Scientist: The target is an acyl dehydratase from Halobacteria: MTLTRQLGEDEADQFAKITSDTNALHLNEEFAARTRFGGRILHGTLVAGLISAALAAFPGMTIYLDQHLEFVAPASMGDTYTARCTVVDELAKGRYRVSTRVENGDGDIVVQGTATILIDEMPTQT

The starting design is a 63-residue minibinder: MKLKVEIIKVEEDKENPYAEGRIVDEDGEVVFSMSMRFPNGTVSAADEIKAFLEAIKAALERS

A model of the two together, with the target as the first chain:
């Protein structure tokens, strides 16, 4: 499953309000400009949230049991991000290990990890 | 259902910040767990994992 979205200042500002993550690296342009990043970067958890959305797109009712993440590169403001979630193992009936990653617009990995999900059957609707 | 975010471990090392946390129910049962590693650094691993866990908690409570 994949999900692609552009994430910019509006998304970062809304995410900060919802989560109360007010770290200056994400919100304060003057502070962020003084860092080695040269400007604001996206909240890691905002970018990782695309993984949750991609997992929900699997057929059935997805129950999110755990997630392990590595934030391997900064996420530049305004780029396009793609979450890729691939089942890599079936641990038990309906319980899957899923490779999860987010790539930027150049195809570089910014977040990588592994999730465990439980898929339950949900009514079919059109 | 009343859920609680618990931060289990935080290492705020400049080079490799790391955090573990979970969401538990009223009986103390773990309903979600996670870890985060930042091999290129961040300003606070605790802030990042808390933000994620609070978002998951909010989604679970709406269900």
């Amino acid at each position: 499953m994949t999900l692609t979205r552009q994430l910019g200042e509006d998304e970062a500002d809304q995410f900060a309000k919802i989560t109360s993550d007010t770290n200056a690296l994400h919100l304060n342009e003057e502070f962020a400009a003084r860092t080695r990043f040269g400007g604001r970067i996206l909240h890691g958890t905002l970018v990782a949230g695309l993984i949750s959305a991609a997992l929900a797109a699997f057929p059935g009712m997805t129950i999110y049991l755990d997630q392990h993440l590595e934030f391997v590169a900064p996420a530049s403001m305004g780029d396009t991000y793609t979450a890729r979630c691939t089942v890599v193992d079936e641990l038990a009936k309906g319980r899957y290990r899923v490779s999860t990653r987010v790539e930027n617009g150049d195809g570089d990995i910014v977040v990588q990890g592994t999730a465990t999900i439980l898929i339950d059957e949900m009514p079919t609707q059109t | 259902m009343k859920l609680k975010v618990e931060i289990i471990k935080v290492e705020e090392d400049k080079e490799n910040p790391y955090a573990e946390g979970r969401i538990v129910d009223e009986d103390g049962e773990v309903v979600f767990s996670m870890s985060m590693r930042f091999p290129n650094g961040t300003v606070s691993a605790a802030d990042e994992i808390k933000a994620f866990l609070e978002a998951i908690k909010a989604a679970l409570e709406r269900s």

Where do they meet?

Colleague: The binder's third strand pairs with the target strand running from Y64 to F71. The following binder loop reaches target R36 and V72, while the binder's helix lies against target D21, T45, A48 and Y64. All structures and outcomes here are computed predictions, plausible but unverified by measurement.

Scientist: With the starting design as the incumbent, does F32W+P39G+D47M+A51R weaken the interaction?

Colleague: Yes, it is predicted to weaken it greatly. Binder F32 normally rests on target Y64 through Q67, P39 on target V72, and A51 on target D21. The variant has no reliable placement, so crowding by tryptophan or arginine is only a guess.

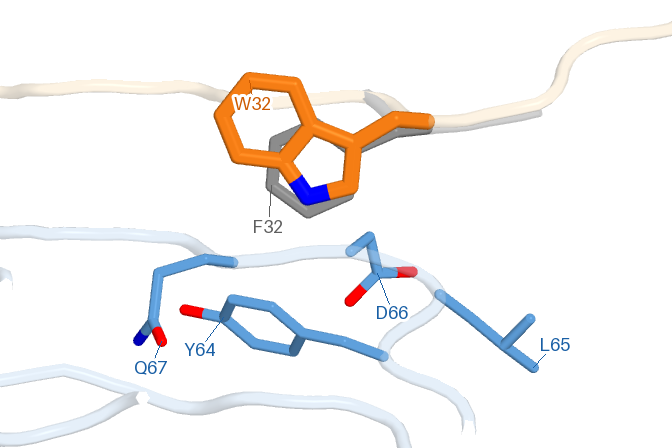
F32W beside target Y64 through Q67, with the old side chain gray, the new one orange and target residues blue. In every panel, a dashed line is a polar contact in that particular model; the text follows the consensus of the predictions, so the two can differ.

Scientist: Does P39E+S44T strengthen or weaken the complex?

Colleague: Neither, by prediction, so the incumbent stays. Binder E39 keeps the contact with target V72 and adds a backbone hydrogen bond to target F71, but brings a negative charge near target E70. Those effects may cancel. Binder loop position 44 makes no lasting contact either way.

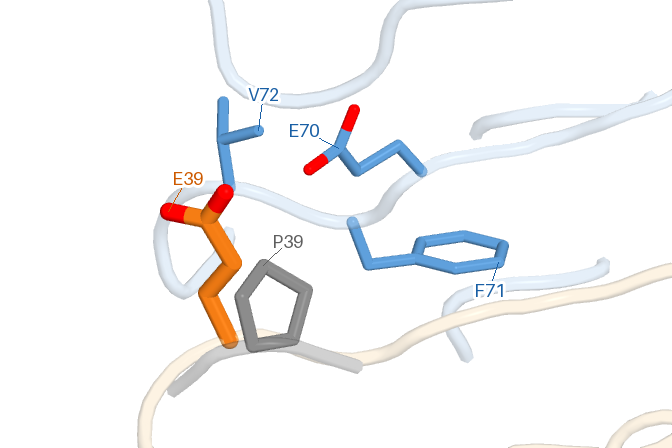
P39E with target E70, F71 and V72.

Scientist: Does P39W+E48T leave binding intact?

Colleague: Yes, predicted binding is essentially untouched, and neither swap is kept. Binder W39 hydrogen-bonds to target E70 and the F71 backbone. In the helix, T48 gives up a hydrogen bond to target H26 but also removes a like charge near target D21, possibly an even trade.

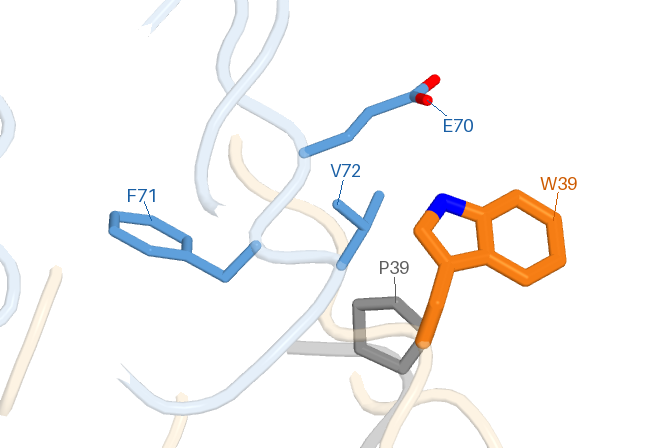
P39W with target E70, F71 and V72.

Scientist: Give a verdict on F32I+F38W: tighter, looser, or the same?

Colleague: Looser, as modelled. Binder F32 spans four target residues, whereas I32 reaches only Y64. Binder W38 still lies against target F71, but the helix loses contacts with target H26, A48 and Y64. Reduced packing may explain the result, though either strand swap could be responsible.

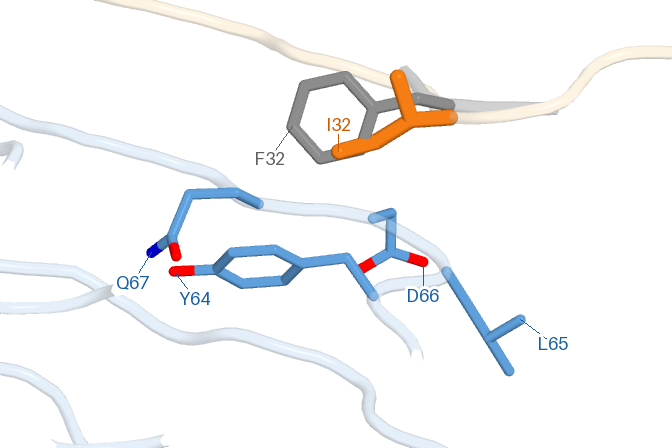
F32I with target Y64, L65, D66 and Q67.

Scientist: What would you expect from F38E+P39E+N40G+E48Q?

Colleague: Expect weaker binding, likely. Binder G40 loses the hydrogen bonds that asparagine makes to target R36 and V72, and Q48 loses the one to target H26. Binder E38 still meets target F71, but a carboxylate probably suits that ring less than phenylalanine does.

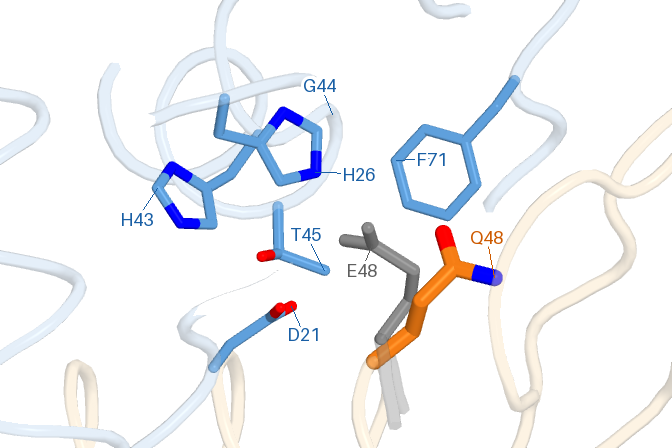
E48Q with target D21, H26, T45 and F71.

Scientist: Does N40Y+V43L weaken the interaction?

Colleague: No, the predicted interaction is essentially unaffected, and the incumbent stands. Binder Y40 trades a hydrogen bond to target V72 for packing across target F37 and F71 through P74. Further along the loop, L43 settles against target L25. These contacts don't explain the lack of gain.

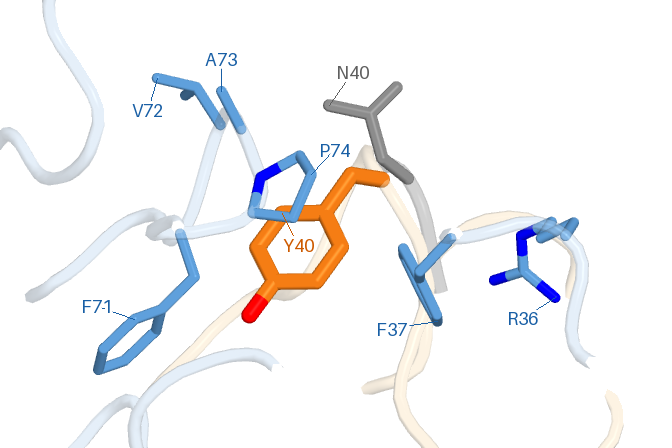
N40Y with target R36, F37 and F71 through P74.

Scientist: Does F32R+S35Y+F38L+A51K strengthen or weaken the complex?

Colleague: It weakens it severely in the prediction, leaving no trustworthy arrangement. The binder strand loses two aromatic rings and the serine that hydrogen-bonds to target H68. Lysine might seem a good partner for target D21, but there may be little room where binder A51 sits.

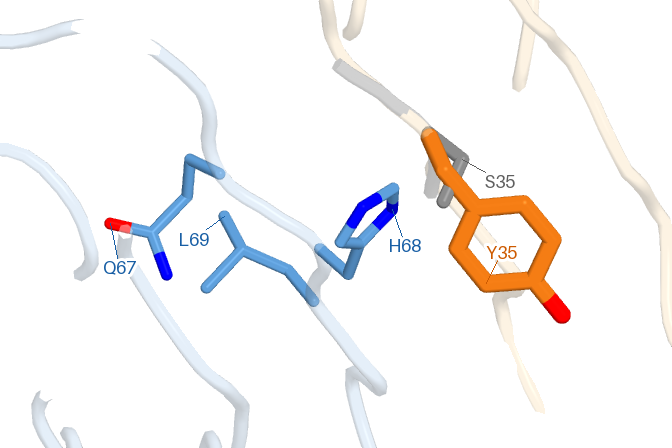
S35Y laid onto the earlier design's pose, with target Q67, H68 and L69.

Scientist: Does S35Q+D47E+E48V+F52I leave binding intact?

Colleague: No, it is expected to impair binding badly. The swaps replace the side chains that hydrogen-bond to target H68 and H26, along with the helix phenylalanine resting on target T45 and A48. The variant's position is too uncertain to show what the replacements do.

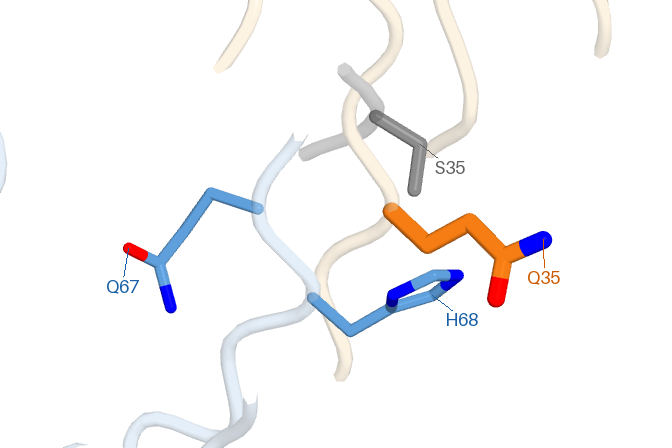
S35Q with target Q67 and H68.

Scientist: Your verdict on I7P+F52Y+L53A+E61S: tighter, looser, or the same?

Colleague: Far looser, by prediction, with no dependable docking. Of these binder residues, only F52 steadily touches the target, and tyrosine adds a hydroxyl that may fit poorly near target T45 and A48. Proline in the first strand and a trimmed helix leucine could also undermine the binder's fold.

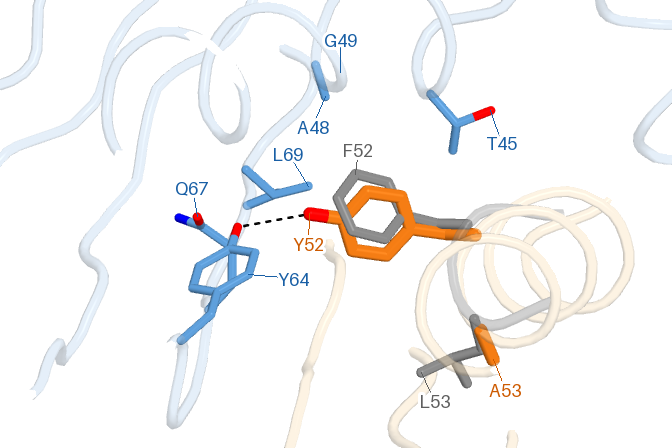
F52Y+L53A with target T45, A48, Y64, Q67 and L69.

Scientist: What would you expect if M34A+N40F+T42G+D47Q were applied?

Colleague: Expect stronger binding, probably, and this variant becomes the incumbent. Binder F40 covers target F37, F71, A73 and P74, while neighbouring G42 may let the loop settle, as binder V43 now reaches target F37. Binder Q47 hydrogen-bonds to target N23, although A34 mostly lets go of target Q67. Since the Y40 variant packs similarly without gain, the ring alone cannot take the credit.

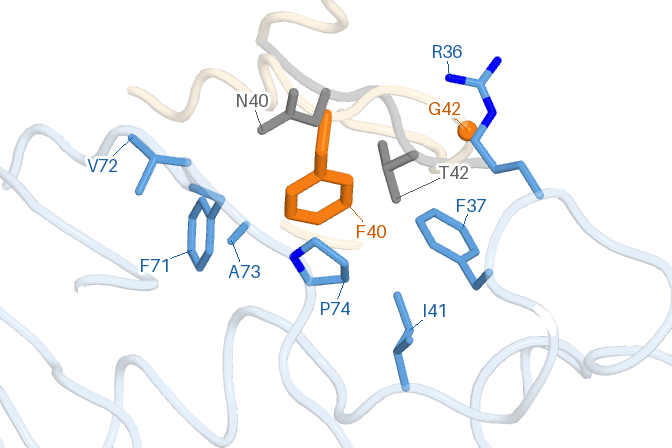
N40F+T42G with target R36, F37 and F71 through P74.

Scientist: On that new incumbent, does A34L+R37Y+F40L+F52N weaken the interaction?

Colleague: Yes, the computed interaction is much weaker, and no credible complex emerges. The binder loses both its loop ring and the helix ring lying on target T45, A48 and Q67. Small, polar asparagine seems a poor substitute there, though the two strand swaps may contribute.

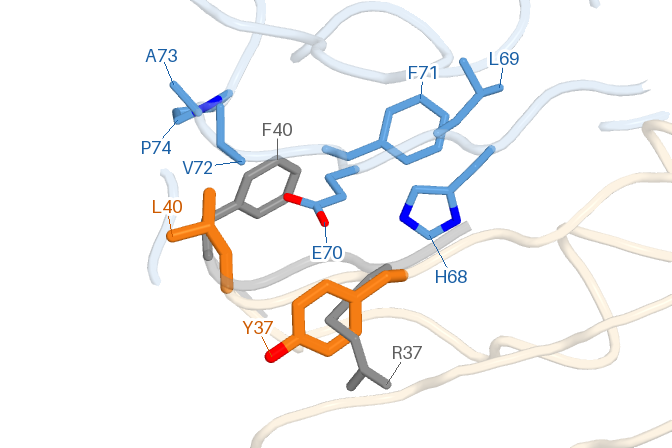
F40L+R37Y with target H68 through P74.

Scientist: Does F40V+E48I strengthen or weaken the complex?

Colleague: It weakens the modelled complex. Binder V40 reaches only target V72 and A73, apparently too short to bridge target F37 and F71. Binder I48 merely grazes target T45, without glutamate's hydrogen bonds, and binder V43 slips off target F37.

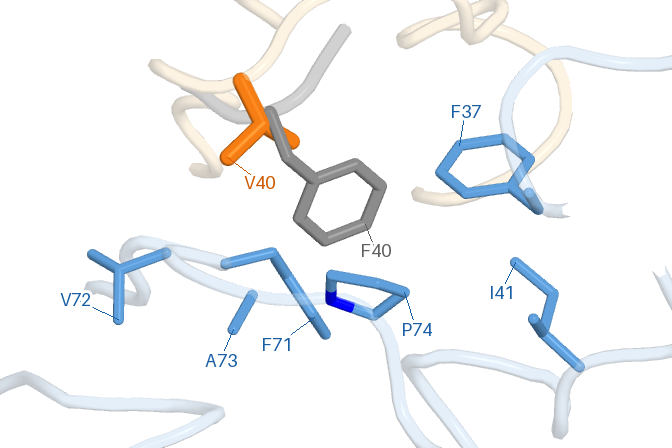
F40V with target F37, I41 and F71 through P74.

Scientist: Does F38V+E48K+F52L+I56L leave binding intact?

Colleague: No, predicted binding suffers greatly, and the binder cannot be placed with confidence. Smaller side chains replace the rings against target F71 and T45, and the charge facing target D21 and H26 is reversed. Any attraction of lysine to target D21 seems insufficient to compensate.

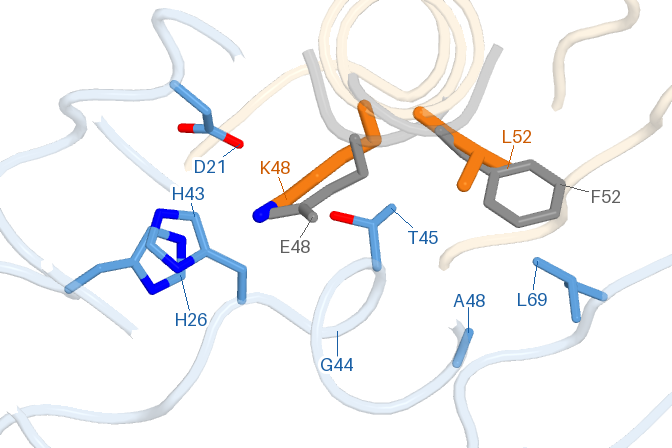
E48K+F52L with target D21, H26, T45, A48 and L69.

Scientist: And G41K+Q47E: tighter, looser, or the same?

Colleague: Looser, as computed. Binder E47 keeps the hydrogen bond to target N23 but puts a negative charge near target D21, which suggests repulsion. In the binder loop, K41 takes over from F40 the backbone hydrogen bond to target R36, so a shifted loop may also matter.

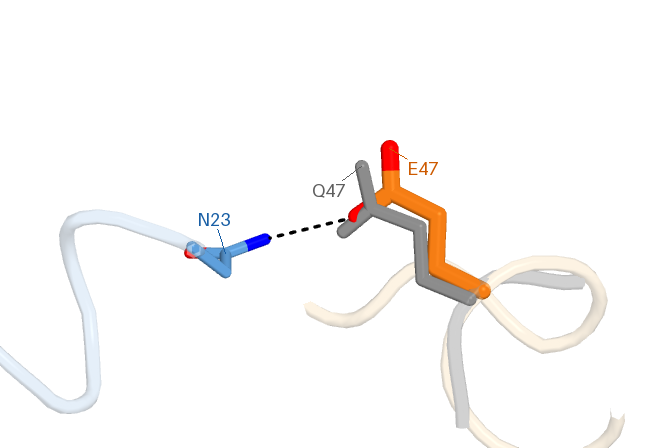
Q47E with target N23.

Scientist: What would you expect from G42P+Q47D?

Colleague: Expect weaker binding, likely. Binder D47 loses the hydrogen bond to target N23 and again sets an acid near target D21. Binder P42 gains contact with target F37 while V43 loses it, perhaps because proline reshapes the loop.

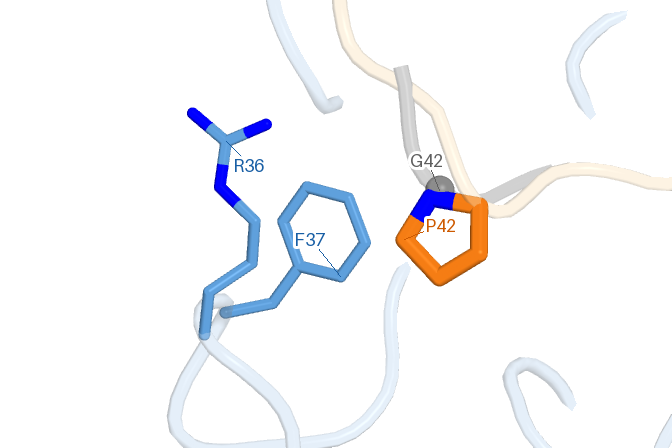
G42P with target R36 and F37.

Scientist: Does S35I+F40V+G41M+G42W weaken the interaction?

Colleague: Yes, it is predicted to. Binder I35 preserves the strand pairing but can only lean on target H68, where serine forms a hydrogen bond. Binder V40 packs against target V72 alone, and the bulky M41 and W42 just brush the target, apparently too little to replace the ring.

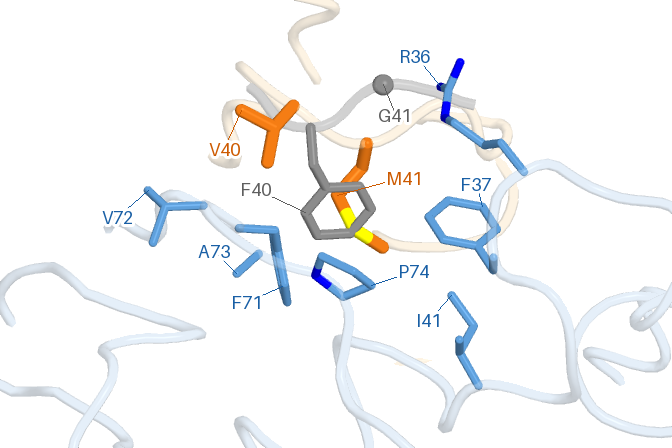
F40V+G41M with target R36, F37, I41 and F71 through P74.

Scientist: Does M36L+P39K+E48S+L60I strengthen or weaken the complex?

Colleague: It strengthens the predicted complex, making this the incumbent. Binder K39 forms a salt bridge with target E70 and a backbone hydrogen bond with target F71. E39 and W39 make that backbone bond too, so the positive charge may be what helps. Binder S48 sheds hydrogen bonds but removes an acid near target D21, and A51 gains target F15 and T19. Binder L36 keeps methionine's contacts, and I60 has no steady ones. No swap is isolated here.

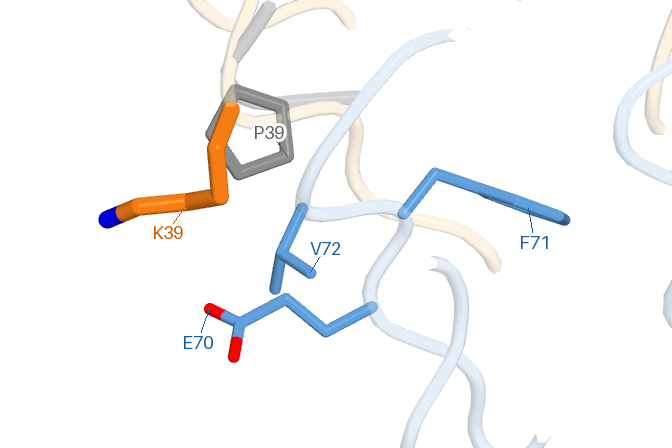
P39K with target E70, F71 and V72.

Scientist: Added to that incumbent, does E54R+I56Q leave binding intact?

Colleague: Yes, and it is predicted to improve it, so both helix swaps stay. Binder R54 keeps the contact with target T19 and adds a hydrogen bond to its backbone, as suits a long donor side chain. Binder Q56 rests on target Y64 just as isoleucine does. The new bond is a plausible cause, but the swaps come together.

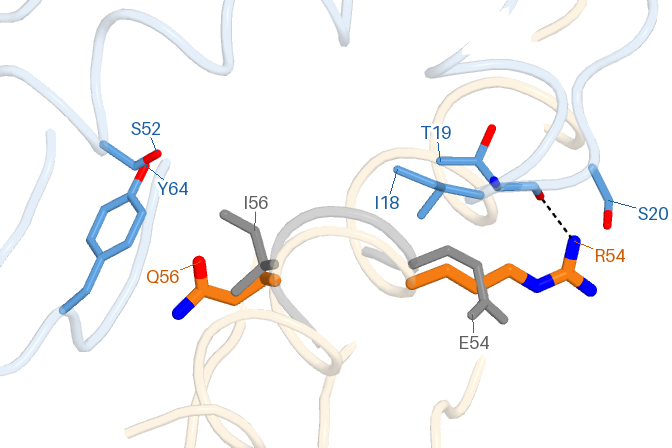
E54R+I56Q with target I18, T19, S20 and Y64.

Scientist: Which design is best overall?

Colleague: That last variant, which carries M34A+M36L+P39K+N40F+T42G+D47Q+E48S+E54R+I56Q+L60I: MKLKVEIIKVEEDKENPYAEGRIVDEDGEVVFSASLRFKFGGVSAAQSIKAFLRAQKAAIERS

It is predicted to bind far better than the start, with a confidently modelled interface. Here binder K39 still lies against target E70, though without the salt bridge, and binder E15 forms one with target R36.

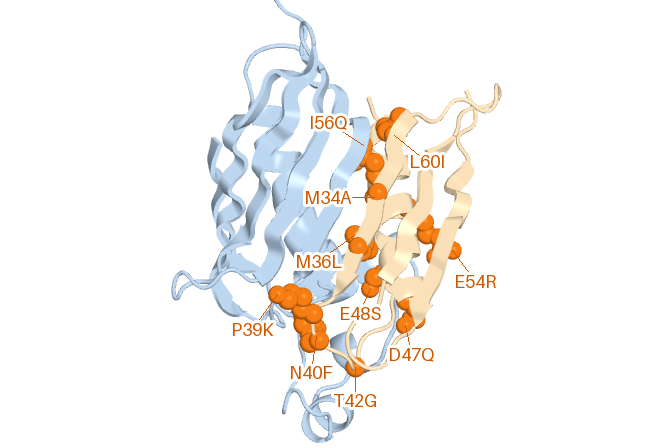
The final complex, with the target pale blue, the binder pale orange and side chains that differ from the start as orange spheres.

Scientist: So what does this target want from a binder?

Colleague: The predictions favor a strand whose backbone at binder positions 33, 35, 37 and 39 pairs with target L65, Q67, L69 and F71, with a small hydrogen-bonding serine at 35 for target H68. They favor phenylalanines at binder 32, 38, 40 and 52, covering target Y64, F71, F37 and T45 respectively, and glycines at loop positions 41 and 42. Around that core, the favored binder has lysine at 39 facing target E70, neutral glutamine at 47 for target N23, small residues at 48 and 51, and arginine at 54 for target T19.

They disfavor an acid at binder 47, long positive side chains at 51, and aliphatic replacements for the ring at 40. Every variant replacing binder F32, S35, F38 or F52 also fares worse. Because each variant combines swaps, these preferences remain inferences from recurring patterns.